A nanobody against the bacterial regulator MraZ: what each replacement did at the interface

The target is MraZ, a bacterial transcriptional regulator. The binder is a nanobody, a single antibody domain that meets its target mainly through three loops, CDR1, CDR2 and CDR3. Residues are numbered sequentially along each chain shown.

Target sequence: MLIGEYVHTLDDKKRVSMPAKFRREVGKKVVITNGLDKCLFVYTMPQWEKLAQKLSELSLGRGDTRGFSRFMLASAFETDVDQLGRVLIPDALKDFAELKQRVVIAGVYGRIEIWNDKNWHKYKAGIGRQADSMAEKLGEIGAV
Starting nanobody: EVQLVESGGGLVQAGGSLRLSCVASGITFSNFNMAWYRQPPGNERDWVATILQDTPLYADSVKGRFTVSRDNAKNTLYLQMNSLEPEDTATYYCWDILNDIWGQGTLVTVSS

Structure prediction before any mutation:
């Protein structure tokens, strides 16, 4: 799985450029919705169709399942990728993810994530501490 | 106050067509993520179709026969139902996902 992160700018019209490495895969239209950890999730149309079908079936579920389905479906926003590779971020999603002028675009298998720059660094720092703890435990048992 | 009103249901012979409408009132549509569900007599409510702006999604049982669409100027969601079968008999409901509001439903009866 190729994981890449790129620092980009959210312009004054609330658009962000997709990294060139991702543009062939994303096509001409994407879906942006609420992500976990105060980020945005960006899906290609085929990826979104599969996920949204499952979410629509789960919308009749109970408690947390129903709430999660509404969380994802209600905020979903379809947008074109323009000729410059830019996508529009609607105000509700910008506010949810606390996006400022600097954003981080991270490719993770199966989706793209858009983060507030500072939130991304806090998230990575937390993951880094967990990885160090795992490596320390593996070293104690001779795995590293 | 947000209200959804379905219409267009009725009795139709198998192989026939109906178009259902769901009119929203009491809101300005800023989010048009809507869905159709149906409840067959004596059964649980089942998902039929969802529309997110331009992209429709369908349950396998209705793919190729049903088309969901909307008219933002009229705050109206449509369900065009073709090639109707007796198992399509149900009360059809529209759902505003964001506000979690359901309509009262419209009955569709498909006779063999």
């Amino acid at each position: 799985m190729l994981i890449g992160e790129y620092v980009h700018t959210l312009d004054d019209k609330k658009r962000v450029s997709m990294p060139a490495k991702f543009r062939r895969e994303v096509g001409k239209k994407v879906v942006i919705t609420n992500g976990l950890d105060k980020c945005l999730f960006v899906y290609t149309m085929p990826q979104w169709e599969k996920l949204a079908q499952k979410l629509s079936e789960l919308s009749l579920g109970r408690g947390d399942t129903r709430g999660f389905s509404r969380f994802m479906l209600a905020s979903a926003f379809e947008t074109d990728v323009d000729q410059l590779g830019r996508v529009l971020i609607p105000d509700a999603l910008k506010d949810f993810a606390e996006l400022k002028q600097r954003v981080v675009i991270a490719g993770v298998y199966g989706r793209i994530e858009i983060w507030n720059d500072k939130n991304w660094h806090k998230y990575k720092a937390g993951i880094g501490r967990q990885a160090d703890s795992m490596a320390e435990k593996l070293g104690e048992i001779g795995a590293v | 106050e947000v209200q959804l009103v379905e219409s267009g249901g009725g009795l139709v012979q198998a192989g026939g067509s109906l178009r259902l409408s769901c009119v929203a009132s009491g809101i300005t549509f800023s989010n048009f993520n809507m869905a159709w569900y149906r409840q067959p007599p004596g059964n649980e409510r089942d998902w039929v179709a969802t529309i997110l702006q331009d992209t429709p999604l369908y349950a396998d049982s209705v793919k190729g026969r049903f088309t969901v669409s909307r008219d933002n100027a009229k705050n109206t969601l449509y369900l065009q139902m073709n090639s109707l079968e007796p198992e399509d008999t149900a009360t059809y409901y529209c759902w505003d996902i964001l506000n979690d509001i359901w309509g009262q439903g419209t009955l569709v009866t498909v006779s063999s």

In the starting design, all three loops lay against helices of MraZ and a strand edge near Phe77 and Glu78. From CDR1, the Asn33 side chain hydrogen-bonded to the backbone of target Leu73, Ala74 and Ala76. In CDR2, Leu52 rested on target Trp48 and Ala76, Asp54 paired with target Lys29, Thr55 bonded to target Glu78, and Leu57 sat against target Glu49. In CDR3, Trp95 and Ile97 covered target Arg70, with Ile97 also reaching Leu73 and Ala74. Framework residues Tyr37, Trp47 and Trp102 added contacts around target Gln53, Ser56 and Leu60.

No binding measurement supports anything below: the structures and the rankings alike were computed. Each design was built on the parent sequence, which changed only when a design ranked better.

1. The first design combined Thr55Met + Leu57Ile in CDR2 with Ile97Leu in CDR3. It was expected to hurt badly, and the parent sequence stayed. In the parent, Thr55 bonded to target Glu78 and touched Met45, Leu57 sat on Glu49, and Ile97 covered Arg70, Leu73 and Ala74. The model gave no trustworthy placement for the new side chains. One likely factor is that methionine lacks the hydroxyl threonine could offer Glu78, but the three replacements were not separated.

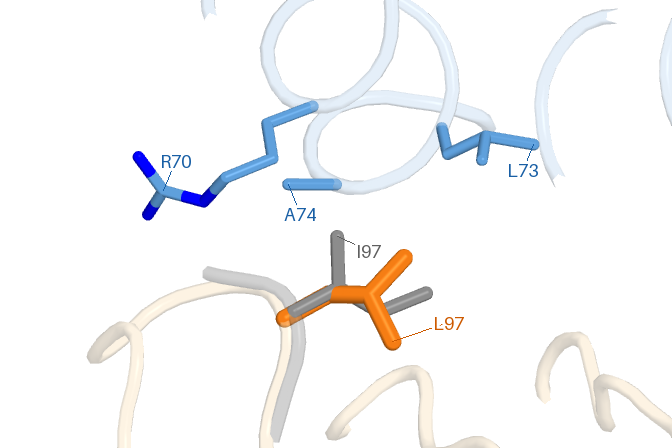
Close-up of Ile97Leu, with the old side chain in gray, the new one in orange and target residues Arg70, Leu73 and Ala74 in blue. Dashes in these pictures mark polar contacts in a single prediction; the text counts only contacts that most of the models share.

2. Next came Trp95Gln + Ile97Asp, both in CDR3. This design ranked far worse, and the parent sequence was kept. Trp95 had lain against target Arg70, and Ile97 against Arg70, Leu73 and Ala74; the modelled complex was no longer reliable enough to show what replaced those contacts. Probably the pair gave up too much nonpolar surface, since aspartate is a poor match for target leucine and alanine.

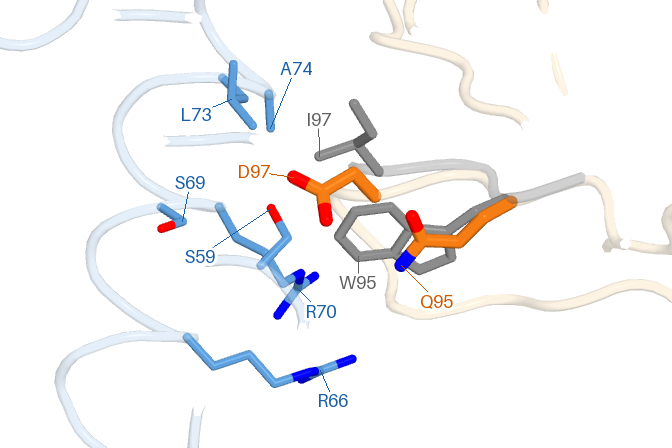
Close-up of Trp95Gln and Ile97Asp, laid onto the earlier design's pose, with target residues Ser59, Arg66, Ser69, Arg70, Leu73 and Ala74.

3. The third design joined Leu57Ile in CDR2 to Asp100Asn in CDR3. It ranked better, and both replacements were carried into a new parent sequence. Ile57 kept the contact with target Glu49. Asn100 still lay on target Arg70 but gave up the salt bridge Asp100 had made with Arg66. Elsewhere, binder Lys63 gained a salt bridge with Glu49, Trp47 a hydrogen bond to Ser56, and Leu52 a contact with Glu78. Those gains may outweigh the lost charge pair, though which replacement brought them is unknown.

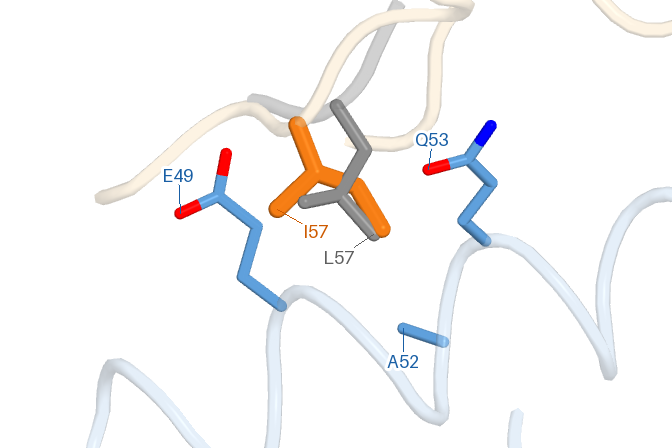
Close-up of Leu57Ile, with target residues Glu49, Ala52 and Gln53.

4. A single replacement followed in CDR2: Asp54Ser. It was expected to make little difference, so aspartate stayed in the parent sequence. Asp54 had a salt bridge with target Lys29 but also sat near the like charge of Glu78. Ser54 lost the salt bridge, kept the backbone hydrogen bond to Glu78 and added one from its side chain. The likeliest reading is a trade: one attraction gone, one repulsion relieved.

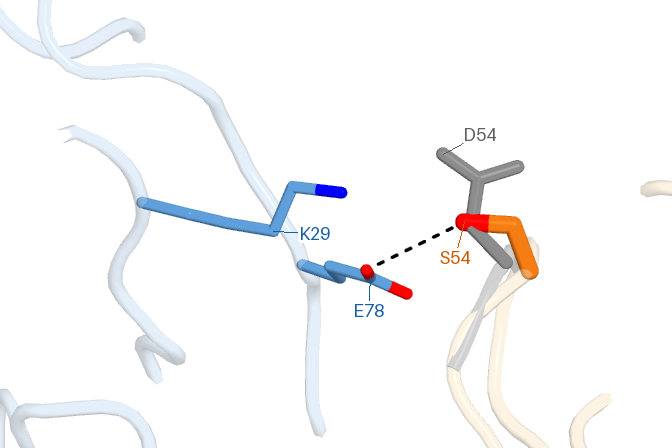
Close-up of Asp54Ser, with target residues Lys29 and Glu78.

5. Phe32Tyr, in CDR1, was tried alone. The design ranked about level with the parent sequence, which was left unchanged. Neither the phenylalanine nor the tyrosine held a steady contact with MraZ. The two are both aromatic and differ by one hydroxyl, so a neutral result away from the target is unsurprising.

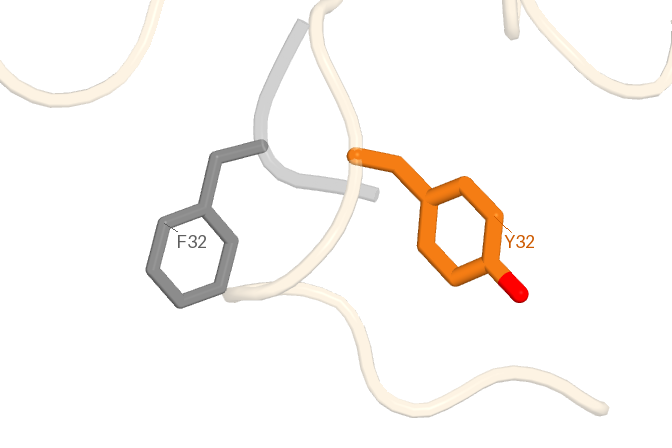
Close-up of Phe32Tyr, where no target residue is close enough to be drawn.

6. Met34Lys, also in CDR1, was another single replacement. It ranked worse, and methionine was retained. Neither side chain steadily touched the target, so the interface contacts do not explain the drop. A plausible cause lies within the nanobody itself, where a charged lysine may suit the surroundings of a nonpolar methionine poorly.

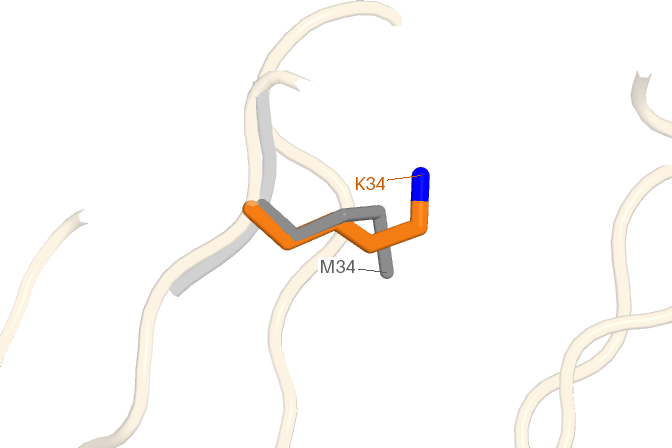
Close-up of Met34Lys, where no target residue is close enough to be drawn.

7. Gln53Ile + Thr55Pro changed two CDR2 positions facing the target strand. The design was expected to hurt severely, and neither replacement was kept. The Gln53 side chain had bonded to the backbone of target Glu78, while Thr55 bonded to Glu78 through both backbone and side chain. No dependable pose came back for the variant. Isoleucine and proline side chains cannot form hydrogen bonds, which probably cost this polar edge dearly, but the shares of the two are unknown.

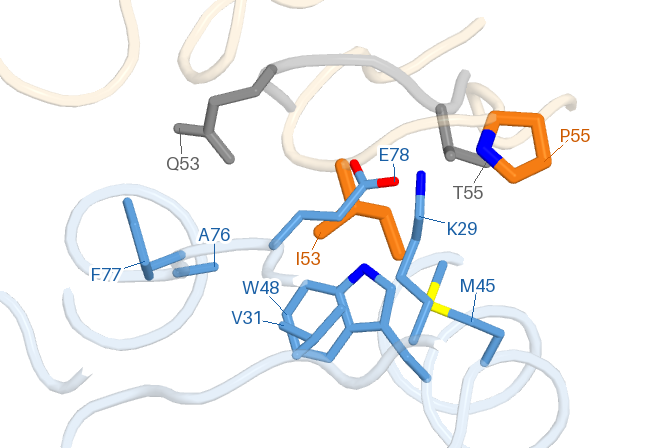
Close-up of Gln53Ile and Thr55Pro, laid onto the earlier design's pose, with target residues Lys29, Val31, Met45, Trp48, Ala76, Phe77 and Glu78.

8. Leu98Pro, in CDR3, was made alone. It ranked better and entered the parent sequence. Both residues bonded through their backbone to target Arg70 and rested on Ala74, so the local contacts hardly changed; the one addition was Gln53 touching Glu78 in CDR2. Since proline is more rigid than leucine, it may help hold the loop in its binding shape, though the contacts cannot confirm this.

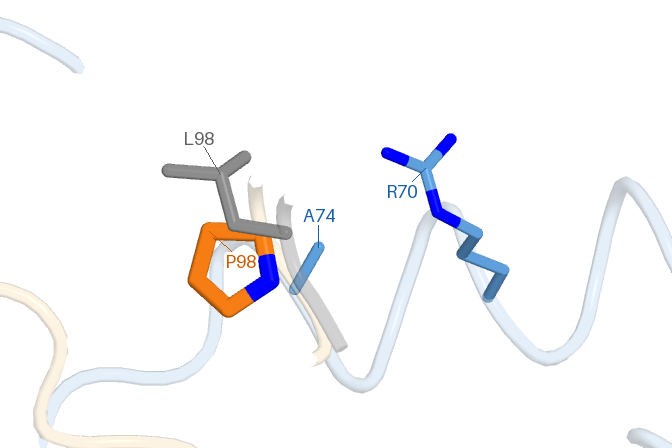
Close-up of Leu98Pro, with target residues Arg70 and Ala74.

9. The ninth design put together Asn31Thr + Met34Lys in CDR1 and Pro98Leu in CDR3, the last restoring the original leucine. It ranked far worse, and the parent sequence kept its proline. Leu98 still made the Arg70 hydrogen bond and the Ala74 contact, and neither CDR1 residue steadily met the target. Only framework Arg45 lost a contact, with target Leu60. Met34Lys had already ranked worse alone and Leu98 had ranked below proline, so both probably contributed; the contacts alone do not account for so large a fall.

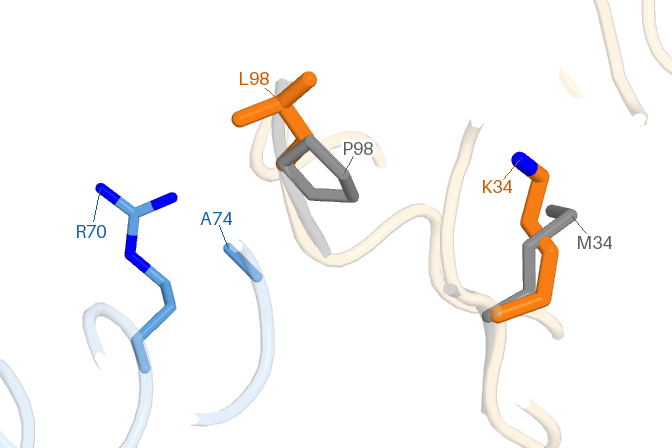
Close-up of Pro98Leu and Met34Lys, with target residues Arg70 and Ala74.

10. One replacement per loop came next: Asn33Ala + Ile57Phe + Asn100Tyr. A large loss was predicted, and all three were dropped. Asn33 had bonded through its side chain to the backbone of target Leu73, Ala74 and Ala76, Ile57 had sat on Glu49, and Asn100 on Arg70. The model could not place the variant with confidence. Alanine cannot make the Asn33 hydrogen bonds, a likely part of the cost, but the two bulky aromatic residues could also be responsible.

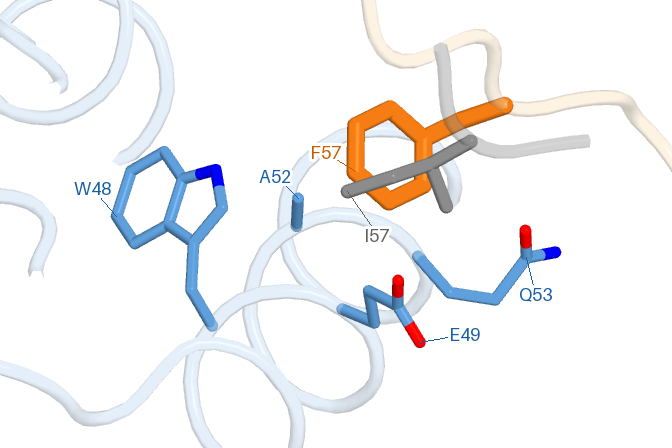
Close-up of Ile57Phe, with target residues Trp48, Glu49, Ala52 and Gln53.

11. Pro98Tyr + Asn99Ser + Asn100Lys rewrote three neighbours in CDR3. The design ranked far worse, leaving the parent sequence in place. Pro98 and Asn100 had both met target Arg70, Asn99 had only grazed it, and Pro98 had also rested on Ala74. The variant had no reliable pose. Lysine carries the same charge as Arg70, so repulsion is a reasonable suspect, although the other two replacements cannot be cleared.

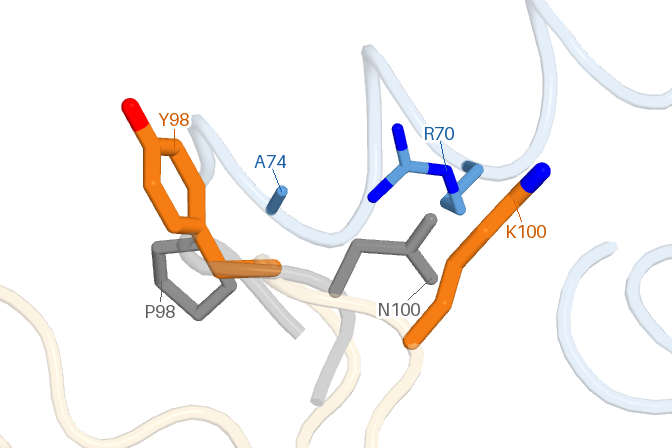
Close-up of Pro98Tyr and Asn100Lys, with target residues Arg70 and Ala74.

12. Three CDR2 positions changed together in Leu52Tyr + Asp54Ser + Ile57Val. This was expected to hurt greatly, and nothing was carried forward. Leu52 had been lying against target Val31, Trp48, Ala76 and Glu78, and Ile57 against Glu49. Asp54Ser had been neutral on an earlier parent, which directs suspicion to the other two. Tyrosine is larger and more polar than leucine and may not fit that nonpolar site, but no trustworthy pose was available to check.

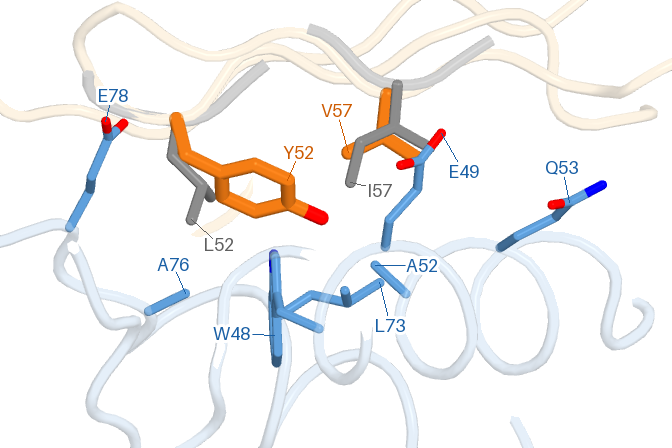
Close-up of Leu52Tyr and Ile57Val, with target residues Trp48, Glu49, Ala52, Gln53, Leu73, Ala76 and Glu78.

13. Asn31Thr in CDR1 was combined with Asp54Ser + Pro56Ala in CDR2. The design ranked better, and all three replacements joined the parent sequence. Positions 31 and 56 had no steady target contact before or after. Ser54 again exchanged the Lys29 salt bridge for a side-chain hydrogen bond to target Glu78, and the Gln53 backbone gained a bond to the same residue. Removing a negative charge near Glu78 may help, but Asp54Ser alone had been neutral earlier, so the improvement cannot be credited to any one replacement.

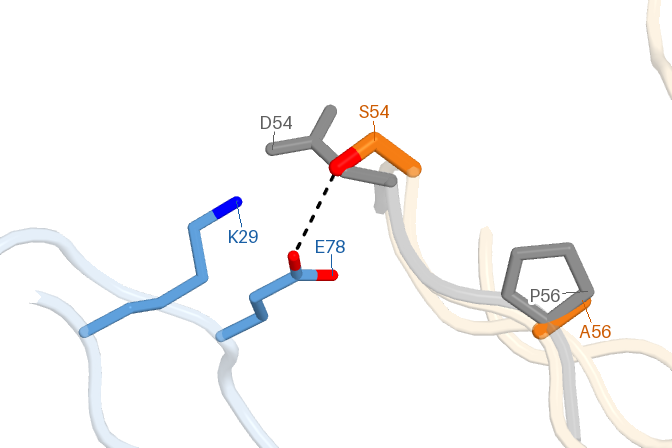
Close-up of Asp54Ser and Pro56Ala, with target residues Lys29 and Glu78.

14. Thr55Arg + Ile57Asn in CDR2 were paired with Pro98Ile in CDR3. The result ranked far worse, and the parent sequence stood. Thr55 had bonded to target Glu78 and touched Met45, Ile57 had covered Glu49 and Ala52, and Pro98 had met Arg70 and Ala74. No pose could be relied on. Arginine could in principle attract Glu78, yet it is much larger than threonine, and size may have mattered more; the data do not isolate it.

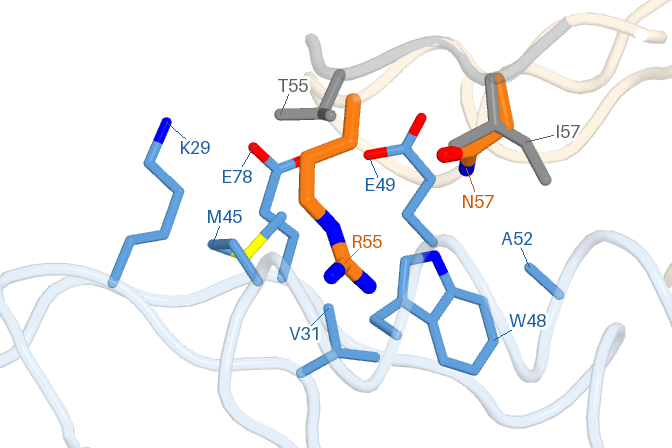
Close-up of Thr55Arg and Ile57Asn, laid onto the earlier design's pose, with target residues Lys29, Val31, Met45, Trp48, Glu49, Ala52 and Glu78.

15. Asn33Thr in CDR1 accompanied Trp95Tyr in CDR3. The pair ranked worse, so both original residues stayed. Here the pose was clear enough to compare. Thr33 kept a side-chain hydrogen bond to the backbone of target Leu73 but lost those to Ala74 and Ala76. Tyr95 only grazed Arg70, whereas Trp95 had covered Ser59 and Arg70. Leu52 also lost Ala76, and the Gln53 backbone its bond to Glu78. The smaller side chains probably reach less of the target.

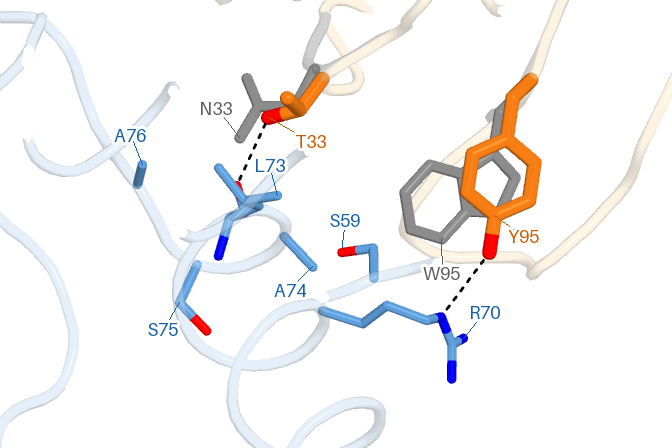
Close-up of Asn33Thr and Trp95Tyr, with target residues Ser59, Arg70, Leu73, Ala74, Ser75 and Ala76.

16. Leu52Ser in CDR2 was joined by Pro98Val + Asn100Gln in CDR3. It was expected to hurt heavily, and none of the three was retained. Leu52 had filled a site bounded by target Val31, Trp48, Ala76 and Glu78, while Pro98 and Asn100 had met Arg70. The modelled pose was not dependable. Serine is small and polar, so it likely leaves much of that nonpolar site uncovered, though the CDR3 replacements may share the blame.

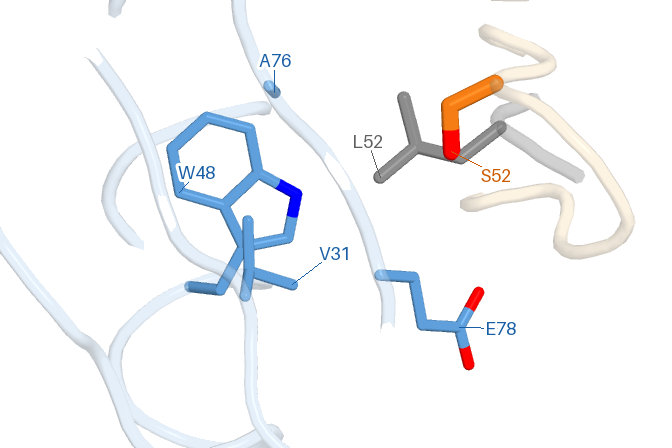
Close-up of Leu52Ser, with target residues Val31, Trp48, Ala76 and Glu78.

17. The last design carried Asn33Val in CDR1 and Leu52Ile + Thr55Lys in CDR2. It ranked far worse, and the parent sequence was unchanged. Asn33 had supplied the hydrogen bonds to the backbone of target Leu73, Ala74 and Ala76, Leu52 the nonpolar contacts, and Thr55 the bonds to Glu78. The model offered no firm pose. Valine's side chain cannot hydrogen-bond, a probable loss at position 33, but the effects of the three remain tangled.

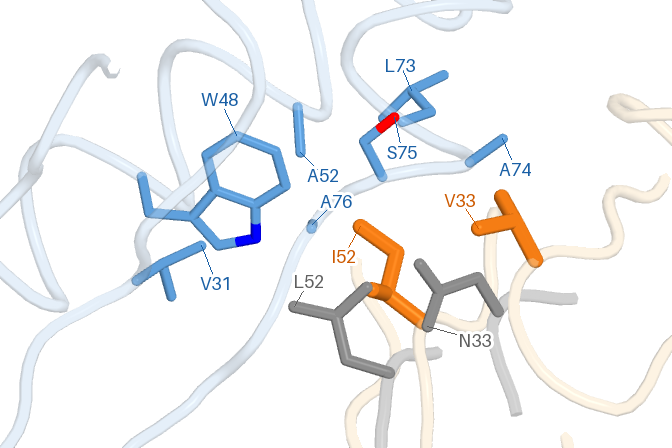
Close-up of Asn33Val and Leu52Ile, with target residues Val31, Trp48, Ala52, Leu73, Ala74, Ser75 and Ala76.

The best-ranked design was therefore the one from paragraph 13. It carried Asn31Thr + Asp54Ser + Pro56Ala + Leu57Ile + Leu98Pro + Asp100Asn relative to the start, was predicted to rank far better than it, and had a confidently modelled interface.

Final nanobody: EVQLVESGGGLVQAGGSLRLSCVASGITFSTFNMAWYRQPPGNERDWVATILQSTAIYADSVKGRFTVSRDNAKNTLYLQMNSLEPEDTATYYCWDIPNNIWGQGTLVTVSS

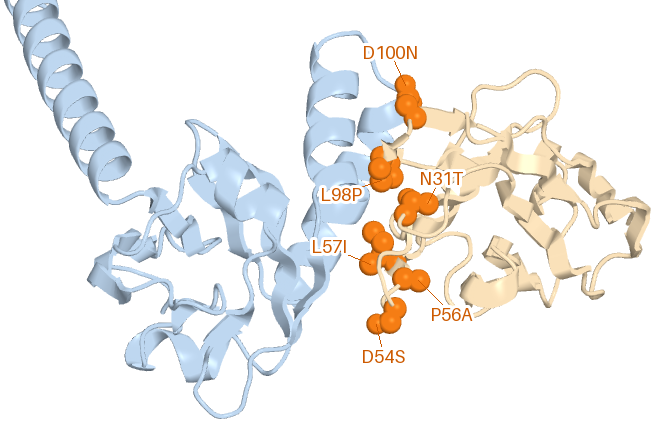
The whole final complex, with the target in pale blue, the binder in pale orange and the side chains that differ from the start as orange spheres.

What this target wants from a binder

The predictions favor a nonpolar centre framed by hydrogen bonds. At position 33, they favor asparagine, whose side chain reaches the backbone of target Leu73, Ala74 and Ala76; alanine, threonine and valine all appeared in losing designs. At position 52, leucine suits the site around Val31, Trp48 and Ala76, and tyrosine, serine and isoleucine each came with large predicted losses. Trp95 and Ile97 cover Arg70 and its neighbours, and no substitute tried at either position ranked well. All these losses came in combinations, so they are cautions rather than proofs.

Along the Glu78 edge, small polar side chains fit best: Gln53, Ser54 and Thr55. Serine at position 54 was neutral alone and part of a better design later. At position 57, a branched nonpolar residue such as isoleucine sits well against Glu49 and Ala52. Beside Arg70, proline at position 98 has the clearest support, having ranked better alone, and uncharged asparagine at position 100 served well.

The things to avoid are polar or poorly fitting residues in the nonpolar centre, the loss of hydrogen-bonding side chains at positions 33, 53 and 55, and added positive charge near Arg70. Residues away from the target deserve care too: Met34Lys ranked worse alone without touching MraZ, whereas Phe32Tyr made little difference.